Side-chain preferences of a minibinder against a Cerasicoccus SRPBCC domain-containing protein

The surface covered by the binder comprised a helical stretch rich in aromatic and aliphatic side chains, together with neighbouring strands and loops, on an SRPBCC domain-containing protein from Cerasicoccus. All structures and binding outcomes described here were computed from models of the complex, and none was measured.

Target sequence: MILRSRIDISLPPDKVWEMLRYAEYMELWNPKCVSCPSLGRELQVGDTFSATFKLTKEGVSDCEVLALEPCQRITIRHRPREMKGYVDETYHLLPRKNGQTTRVEQVLDVTHSSIPRWAQALMYFLNRFGRKMGDGPLEGLRDAAIAQAGMRSGQRGGYA

Starting binder sequence: DDDDDDDDEEKAAFRALLKKLADKLAASDDETARKLAKRMQAFLDNGDDFDADDFDFDFDGFSKDDRMKVIEKLFEDKGAPGAINFFYFVV

A model of the two together, with the target as the first chain:
């Protein structure tokens, strides 16, 4: 099963990419990420790391960067330690409105996972409608990218 | 044949599983679970044409932690607590 969702972010692709290019920034944009280690540099294909996610209990996922094209695409393979198989998570960044806006497409490939079919059915529903119910990674990425861009450019000094 | 028919059967199987989950949650004494069931049922009634933005549901009484508790209990009841970690992709 392959799940697709998208969001439009009112930032150029390089500003959105800033949140994706460092492993440790996952703590900032993914609402379920408790801990993701720094590699001391930006991500490269073949990098591996172990991230901790929490819904109600913490779980560790062993991650590998399978594909990375700066400002365009990243694919991360997740191997949660409590599951057999893996899930491939891809973000595509598509420039819009002369590069002033980014369409981010998330692609989840659960084909090689051991996720129970009833849980896949719930994921199918939440992928279509869960964005209003919770803090999904696309909404988190939008909010974190906007906040990060504001900190770098939005110094409102002077007239106070 | 198998390509197209398998996809349609897969979607029908997912919808049937989702209906069972919605019915279980609708019978819950937890208001948060009943709210989730109402949305699941709206999805089942409208199929691929469903637009969640057309439903004016106020989630103010439906905290992030309350949503996660309902989902976690489903995983515990089904005997698959480890699989809940995949929900960080969509929720």
């Amino acid at each position: 099963m392959i799940l697709r969702s998208r969001i439009d972010i009112s930032l150029p692709p390089d500003k959105v990419w800033e949140m994706l290019r460092y492993a440790e920034y996952m703590e900032l944009w993914n609402p379920k990420c408790v801990s993701c280690p720094s590699l001391g540099r930006e991500l490269q294909v073949g990098d591996t790391f172990s991230a901790t996610f929490k819904l109600t209990k913490e779980g560790v996922s062993d991650c590998e960067v399978l594909a990375l094209e700066p400002c365009q695409r990243i694919t991360i393979r997740h191997r949660p330690r409590e599951m057999k198989g893996y899930v491939d998570e891809t973000y595509h960044l598509l420039p819009r409105k002369n590069g002033q806006t980014t369409r981010v497409e998330q692609v989840l490939d659960v084909t090689h996972s051991s996720i129970p079919r009833w849980a896949q059915a719930l994921m199918y529903f939440l992928n279509r409608f869960g964005r209003k119910m919770g803090d999904g990674p696309l909404e988190g990425l939008r909010d974190a990218a906007i906040a990060q861009a504001g900190m770098r450019s939005g110094q409102r000094g002077g007239y106070a | 044949d198998d390509d197209d028919d398998d996809d349609d059967e897969e979607k029908a199987a997912f919808r049937a599983l989702l209906k069972k989950l919605a019915d279980k949650l609708a019978a819950s004494d937890d208001e948060t679970a009943r709210k989730l069931a109402k949305r699941m049922q709206a999805f089942l009634d409208n199929g691929d044409d469903f637009d969640a933005d057309d439903f004016d549901f106020d989630f103010d009484g439906f905290s992030k932690d309350d949503r996660m508790k309902v989902i976690e209990k489903l995983f515990e009841d089904k005997g698959a607590p480890g699989a809940i970690n995949f929900f960080y992709f969509v929720v």

The 91-residue binder had four helices. The first two lay along the target's helical stretch from R117 to F129, the third met its W118 and M133, and the fourth reached its strands around F53, H78 and V87. Each round mutated the best design so far and was compared with it.

(1) The first round introduced L74Q/F86Y. In helix 3, L74 had rested on target W118, while F86 in helix 4 had contacted target P80, M83, V87 and I115. By the model, the variant was far less likely to bind, and it was discarded. No reliable pose emerged. Both mutations put polar groups against nonpolar surface, a plausible cost that could not be assigned to either alone.

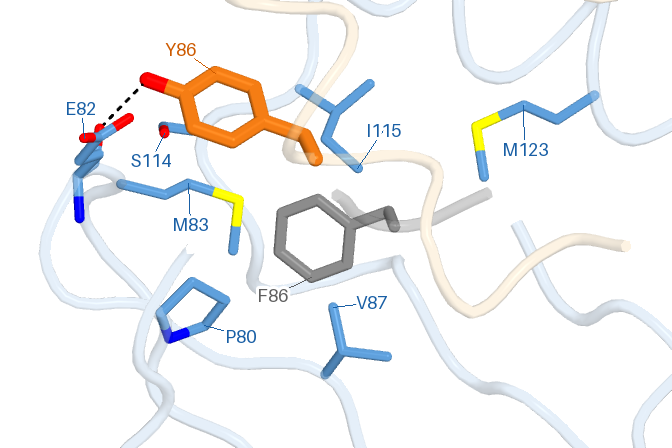
F86Y beside target P80, M83, V87 and I115, with the old side chain in gray, the new one in orange and target residues in blue. In every panel, a dashed line is a polar contact in that particular model; only those that persist from model to model count as bonds in the text.

(2) L18W/F50W enlarged two side chains: L18 in helix 1, which had touched target F125, and the loop residue F50, which had touched target F129. The pair underperformed severely in silico and was dropped. The complex could not be modelled with confidence, perhaps because one or both indole rings exceeded the available space.

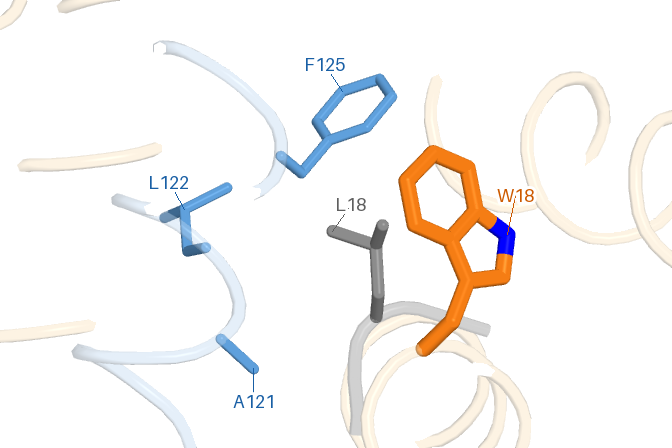
L18W with target A121, L122 and F125.

(3) D2R reversed a charge at the start of helix 1, where the aspartate had made no lasting contact with the target. The predicted likelihood of binding was essentially unchanged, and the starting design was retained. The arginine found no steady partner either, which probably explained the indifference, although some contacts shifted in and after helix 4.

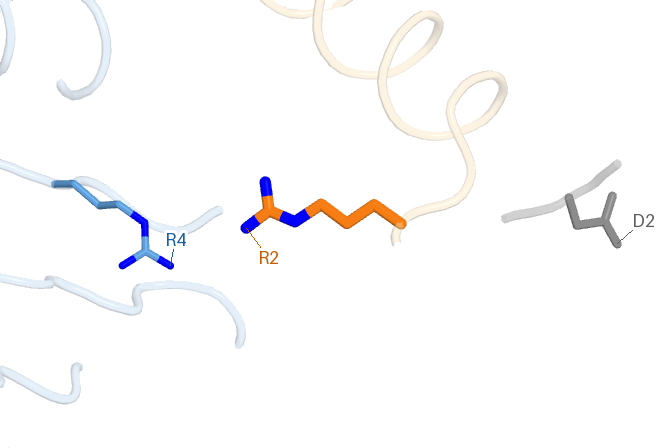
D2R near target R4, with the old binder superimposed on the new pose.

(4) Next came F43M/A52F. From helix 2, F43 had lain against target Y124, F125 and R128, and A52 in the following loop had met target F129. This variant underperformed in silico and was set aside. Its placement on the target was uncertain, so the loss of a ring at position 43 and crowding at position 52 both remained possible causes.

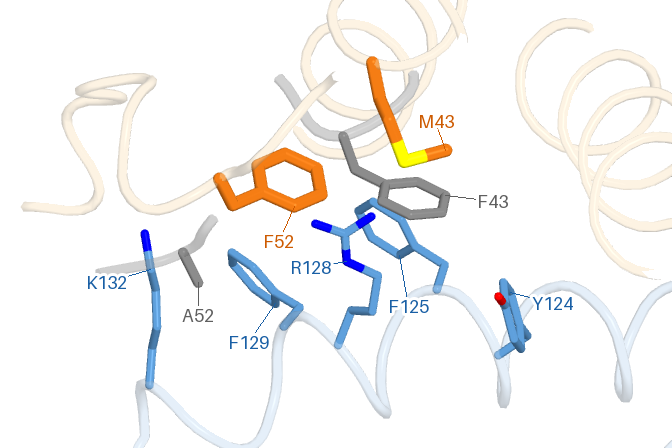
F43M/A52F among target Y124, F125, R128, F129 and K132.

(5) D4V/F86M combined a mutation in helix 1, where D4 had no stable target contact, with replacement of the ring lying on target P80, M83, V87 and I115. The model rated the variant more likely to bind, making it the best design so far. V4 stayed clear of the target, M86 contacted target M83 and I115, and binder N85 gained a contact with target K57. A flexible methionine may have fitted this hydrophobic patch better than a rigid ring, but its effect was not separated from that of D4V.

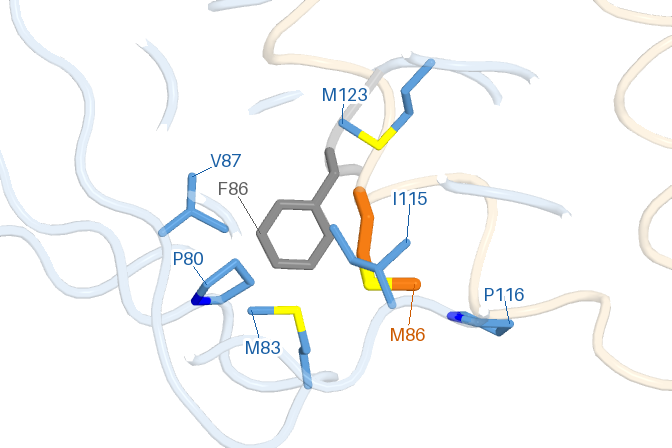
F86M with target P80, M83, V87 and I115.

(6) In E10D/F59W, the helix 1 glutamate had only grazed target M1 and R117, whereas the loop phenylalanine had contacted target F129, K132 and M133. Binding became less likely, by the model, and neither mutation was kept. D10 made no steady contact, and W59 retained F129 and M133 but lost K132. The larger ring may have sat less well there, though this round alone could not apportion the loss.

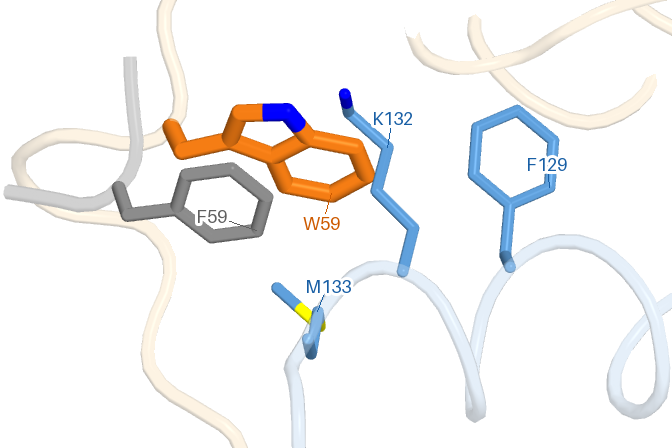
F59W beside target F129, K132 and M133.

(7) K78H/F87D altered a helix 3 lysine that had leaned on target W118 and a helix 4 phenylalanine set among target A119, L122, M123 and L126. The design underperformed by a wide margin in silico and was rejected. No dependable pose was obtained. Burying a carboxylate among nonpolar side chains is costly and seemed the likelier cause, although K78H may have contributed.

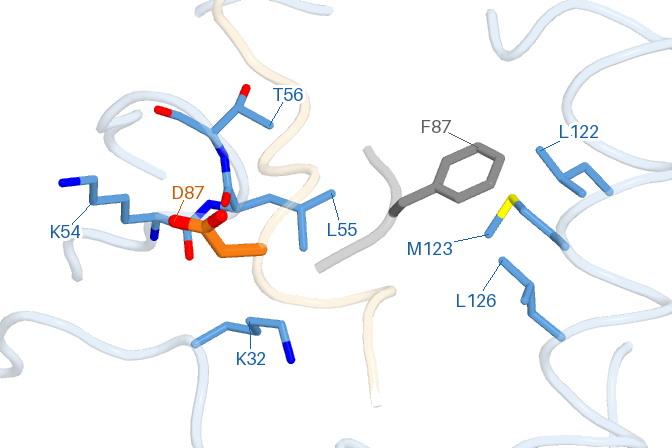
F87D near target L122, M123 and L126, with the variant superimposed on the earlier design's pose.

(8) E10D was then tested alone, shortening the side chain that had brushed target M1 and R117. It performed about equally in silico and was not adopted. D10 formed a salt bridge with target R117, evidently to little effect, as is common for ion pairs exposed to solvent. The result pointed to F59W as the main liability in round 6.

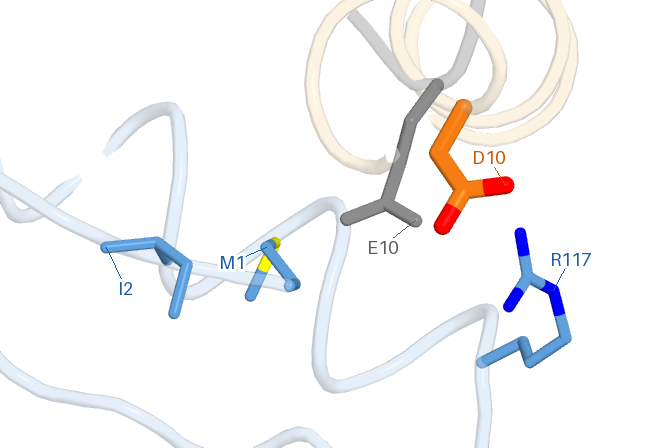
E10D with target M1, I2 and R117.

(9) F75M replaced a helix 3 ring that had spanned target W118 and A119. The variant was less likely to bind, by the model, so phenylalanine stayed. M75 reached W118 but not A119, and binder N85 lost target K57, although binder L74 gained a contact with W118. A broad aromatic face probably covered this part of the target helix better than a slender thioether.

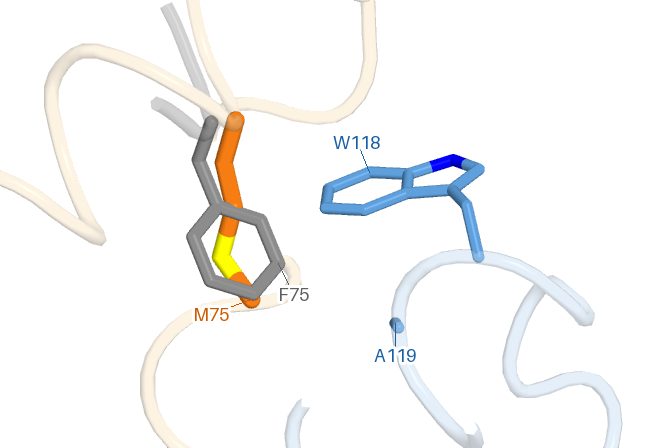
F75M against target W118 and A119.

(10) L18F exchanged the helix 1 leucine adjoining target F125 for an aromatic residue. In silico it underperformed drastically and was abandoned. No trustworthy pose was available to explain why. Together with round 2, however, the result suggested that this position had room for leucine but not for a large ring.

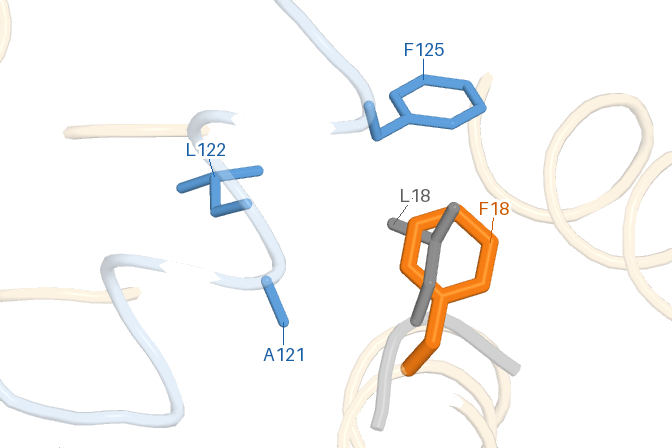
L18F with target A121, L122 and F125.

(11) F14I affected the preceding turn of helix 1, where phenylalanine had touched target M1, R117, Q120 and A121. The mutant outperformed the best design so far in silico and replaced it. I14 kept M1 and A121, gave up R117 and Q120, and reached target Y124, while binder L74 came onto target W118. The compact, branched side chain may have allowed the two helices to settle together more closely.

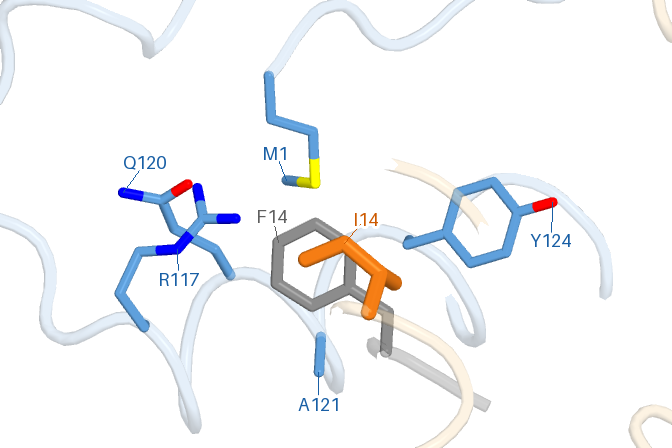
F14I among target M1, R117, Q120, A121 and Y124.

(12) L21M/M86Y changed a helix 1 leucine resting on target W118 and L122, and the helix 4 methionine then touching target P80, M83 and I115. The model judged binding less likely, and the pair was not carried forward. M21 preserved both contacts, Y86 traded target P80 for P116, and binder L74 lost target W118. As in round 1, tyrosine at position 86 accompanied a decline, suggesting a poor fit, but it was never tested alone.

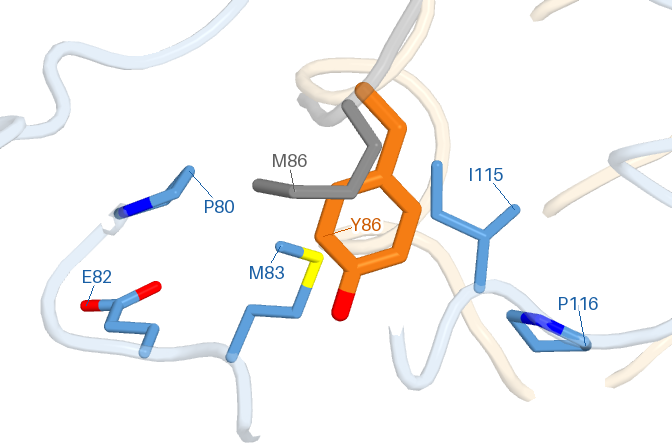
M86Y beside target P80, M83, I115 and P116.

(13) M40N/I84L involved M40 in helix 2, which had contacted target F125, and I84 in helix 4, which had lightly touched target L55 and T56. The variant was much less likely to bind, by the model, and was discarded. It yielded no confident complex. Replacing a hydrophobic contact with a short polar amide was the more drastic change, though the effect of I84L remained unknown.

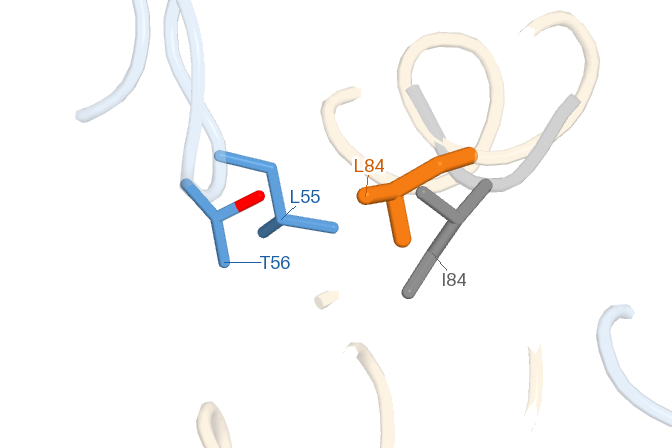
I84L near target L55 and T56.

(14) L17D/Y88R placed charges at two interface positions. L17 in helix 1 had lain against target R117, while Y88 in helix 4 had contacted target K32, F53 and H78 and hydrogen-bonded to target S61 and H78. The pair outperformed in silico and became the best design so far. D17 formed a salt bridge with R117, which binder E10 relinquished. R88 kept both hydrogen bonds and still lay against K32 and F53. Elsewhere, binder M40, A80 and A83 gained target L122, P116 and I115, respectively, while binder L36 lost target F125 and binder I71 lost L122. Charge pairing and repacking may both have helped, and neither mutation could be credited alone.

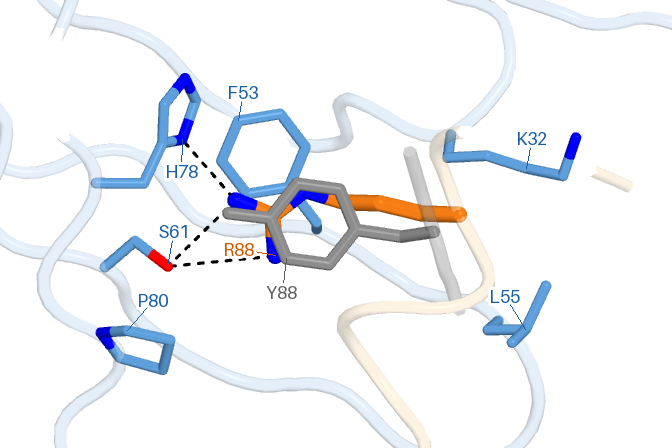
Y88R with target K32, F53, S61 and H78.

(15) D3G/N85R removed a helix 1 side chain with no steady target contact and lengthened a helix 4 residue that had skimmed target F53, L55, K57, E58 and G59. This combination underperformed in silico and was not retained. G3 remained out of contact, R85 formed a salt bridge with target E82, and binder I71 regained target L122, while binder A83 lost target I115. The contacts offered no clear explanation, though glycine may have destabilized helix 1.

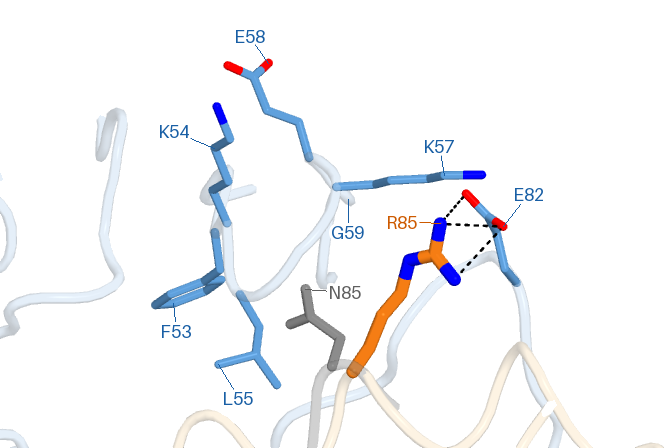
N85R near target F53, L55, K57, E58 and E82.

The best design overall was that of round 14, carrying D4V/F14I/L17D/F86M/Y88R. Its interface was predicted with confidence, and by the model it was far more likely to bind than the starting design.

Final binder sequence: DDDVDDDDEEKAAIRADLKKLADKLAASDDETARKLAKRMQAFLDNGDDFDADDFDFDFDGFSKDDRMKVIEKLFEDKGAPGAINMFRFVV

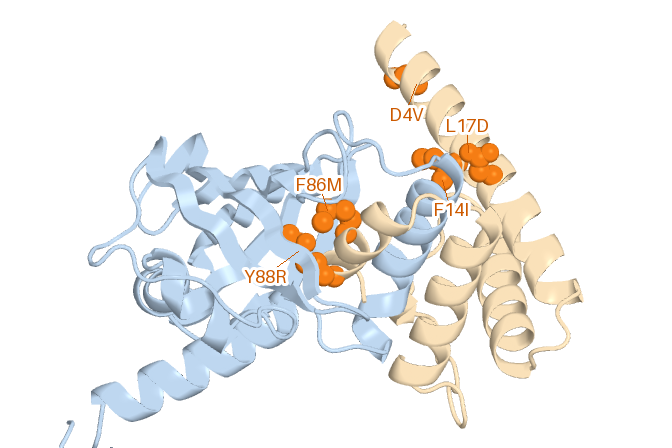
The final complex, with the target in pale blue, the binder in pale orange and side chains differing from the start as orange spheres.

The predictions favored a closely fitted hydrophobic cover for the target's helical stretch. Single mutations gave the clearest guidance: isoleucine over phenylalanine at binder position 14, leucine over phenylalanine at 18, and phenylalanine over methionine at 75. Paired mutations supported, less directly, methionine at 40 and 86 and phenylalanine at 43, 59 and 87. Binder F89 and V90, never varied, extended the nonpolar contact to target V87, L108 and L126. Charge was accommodated where it had partners, with binder D17 facing target R117 and binder R88 hydrogen-bonding to target S61 and H78, but a new salt bridge did not by itself ensure improvement. The predictions argued against large rings at position 18 and, more tentatively, against tryptophan at 59, tyrosine at 86, and polar or charged side chains at 40, 74 and 87.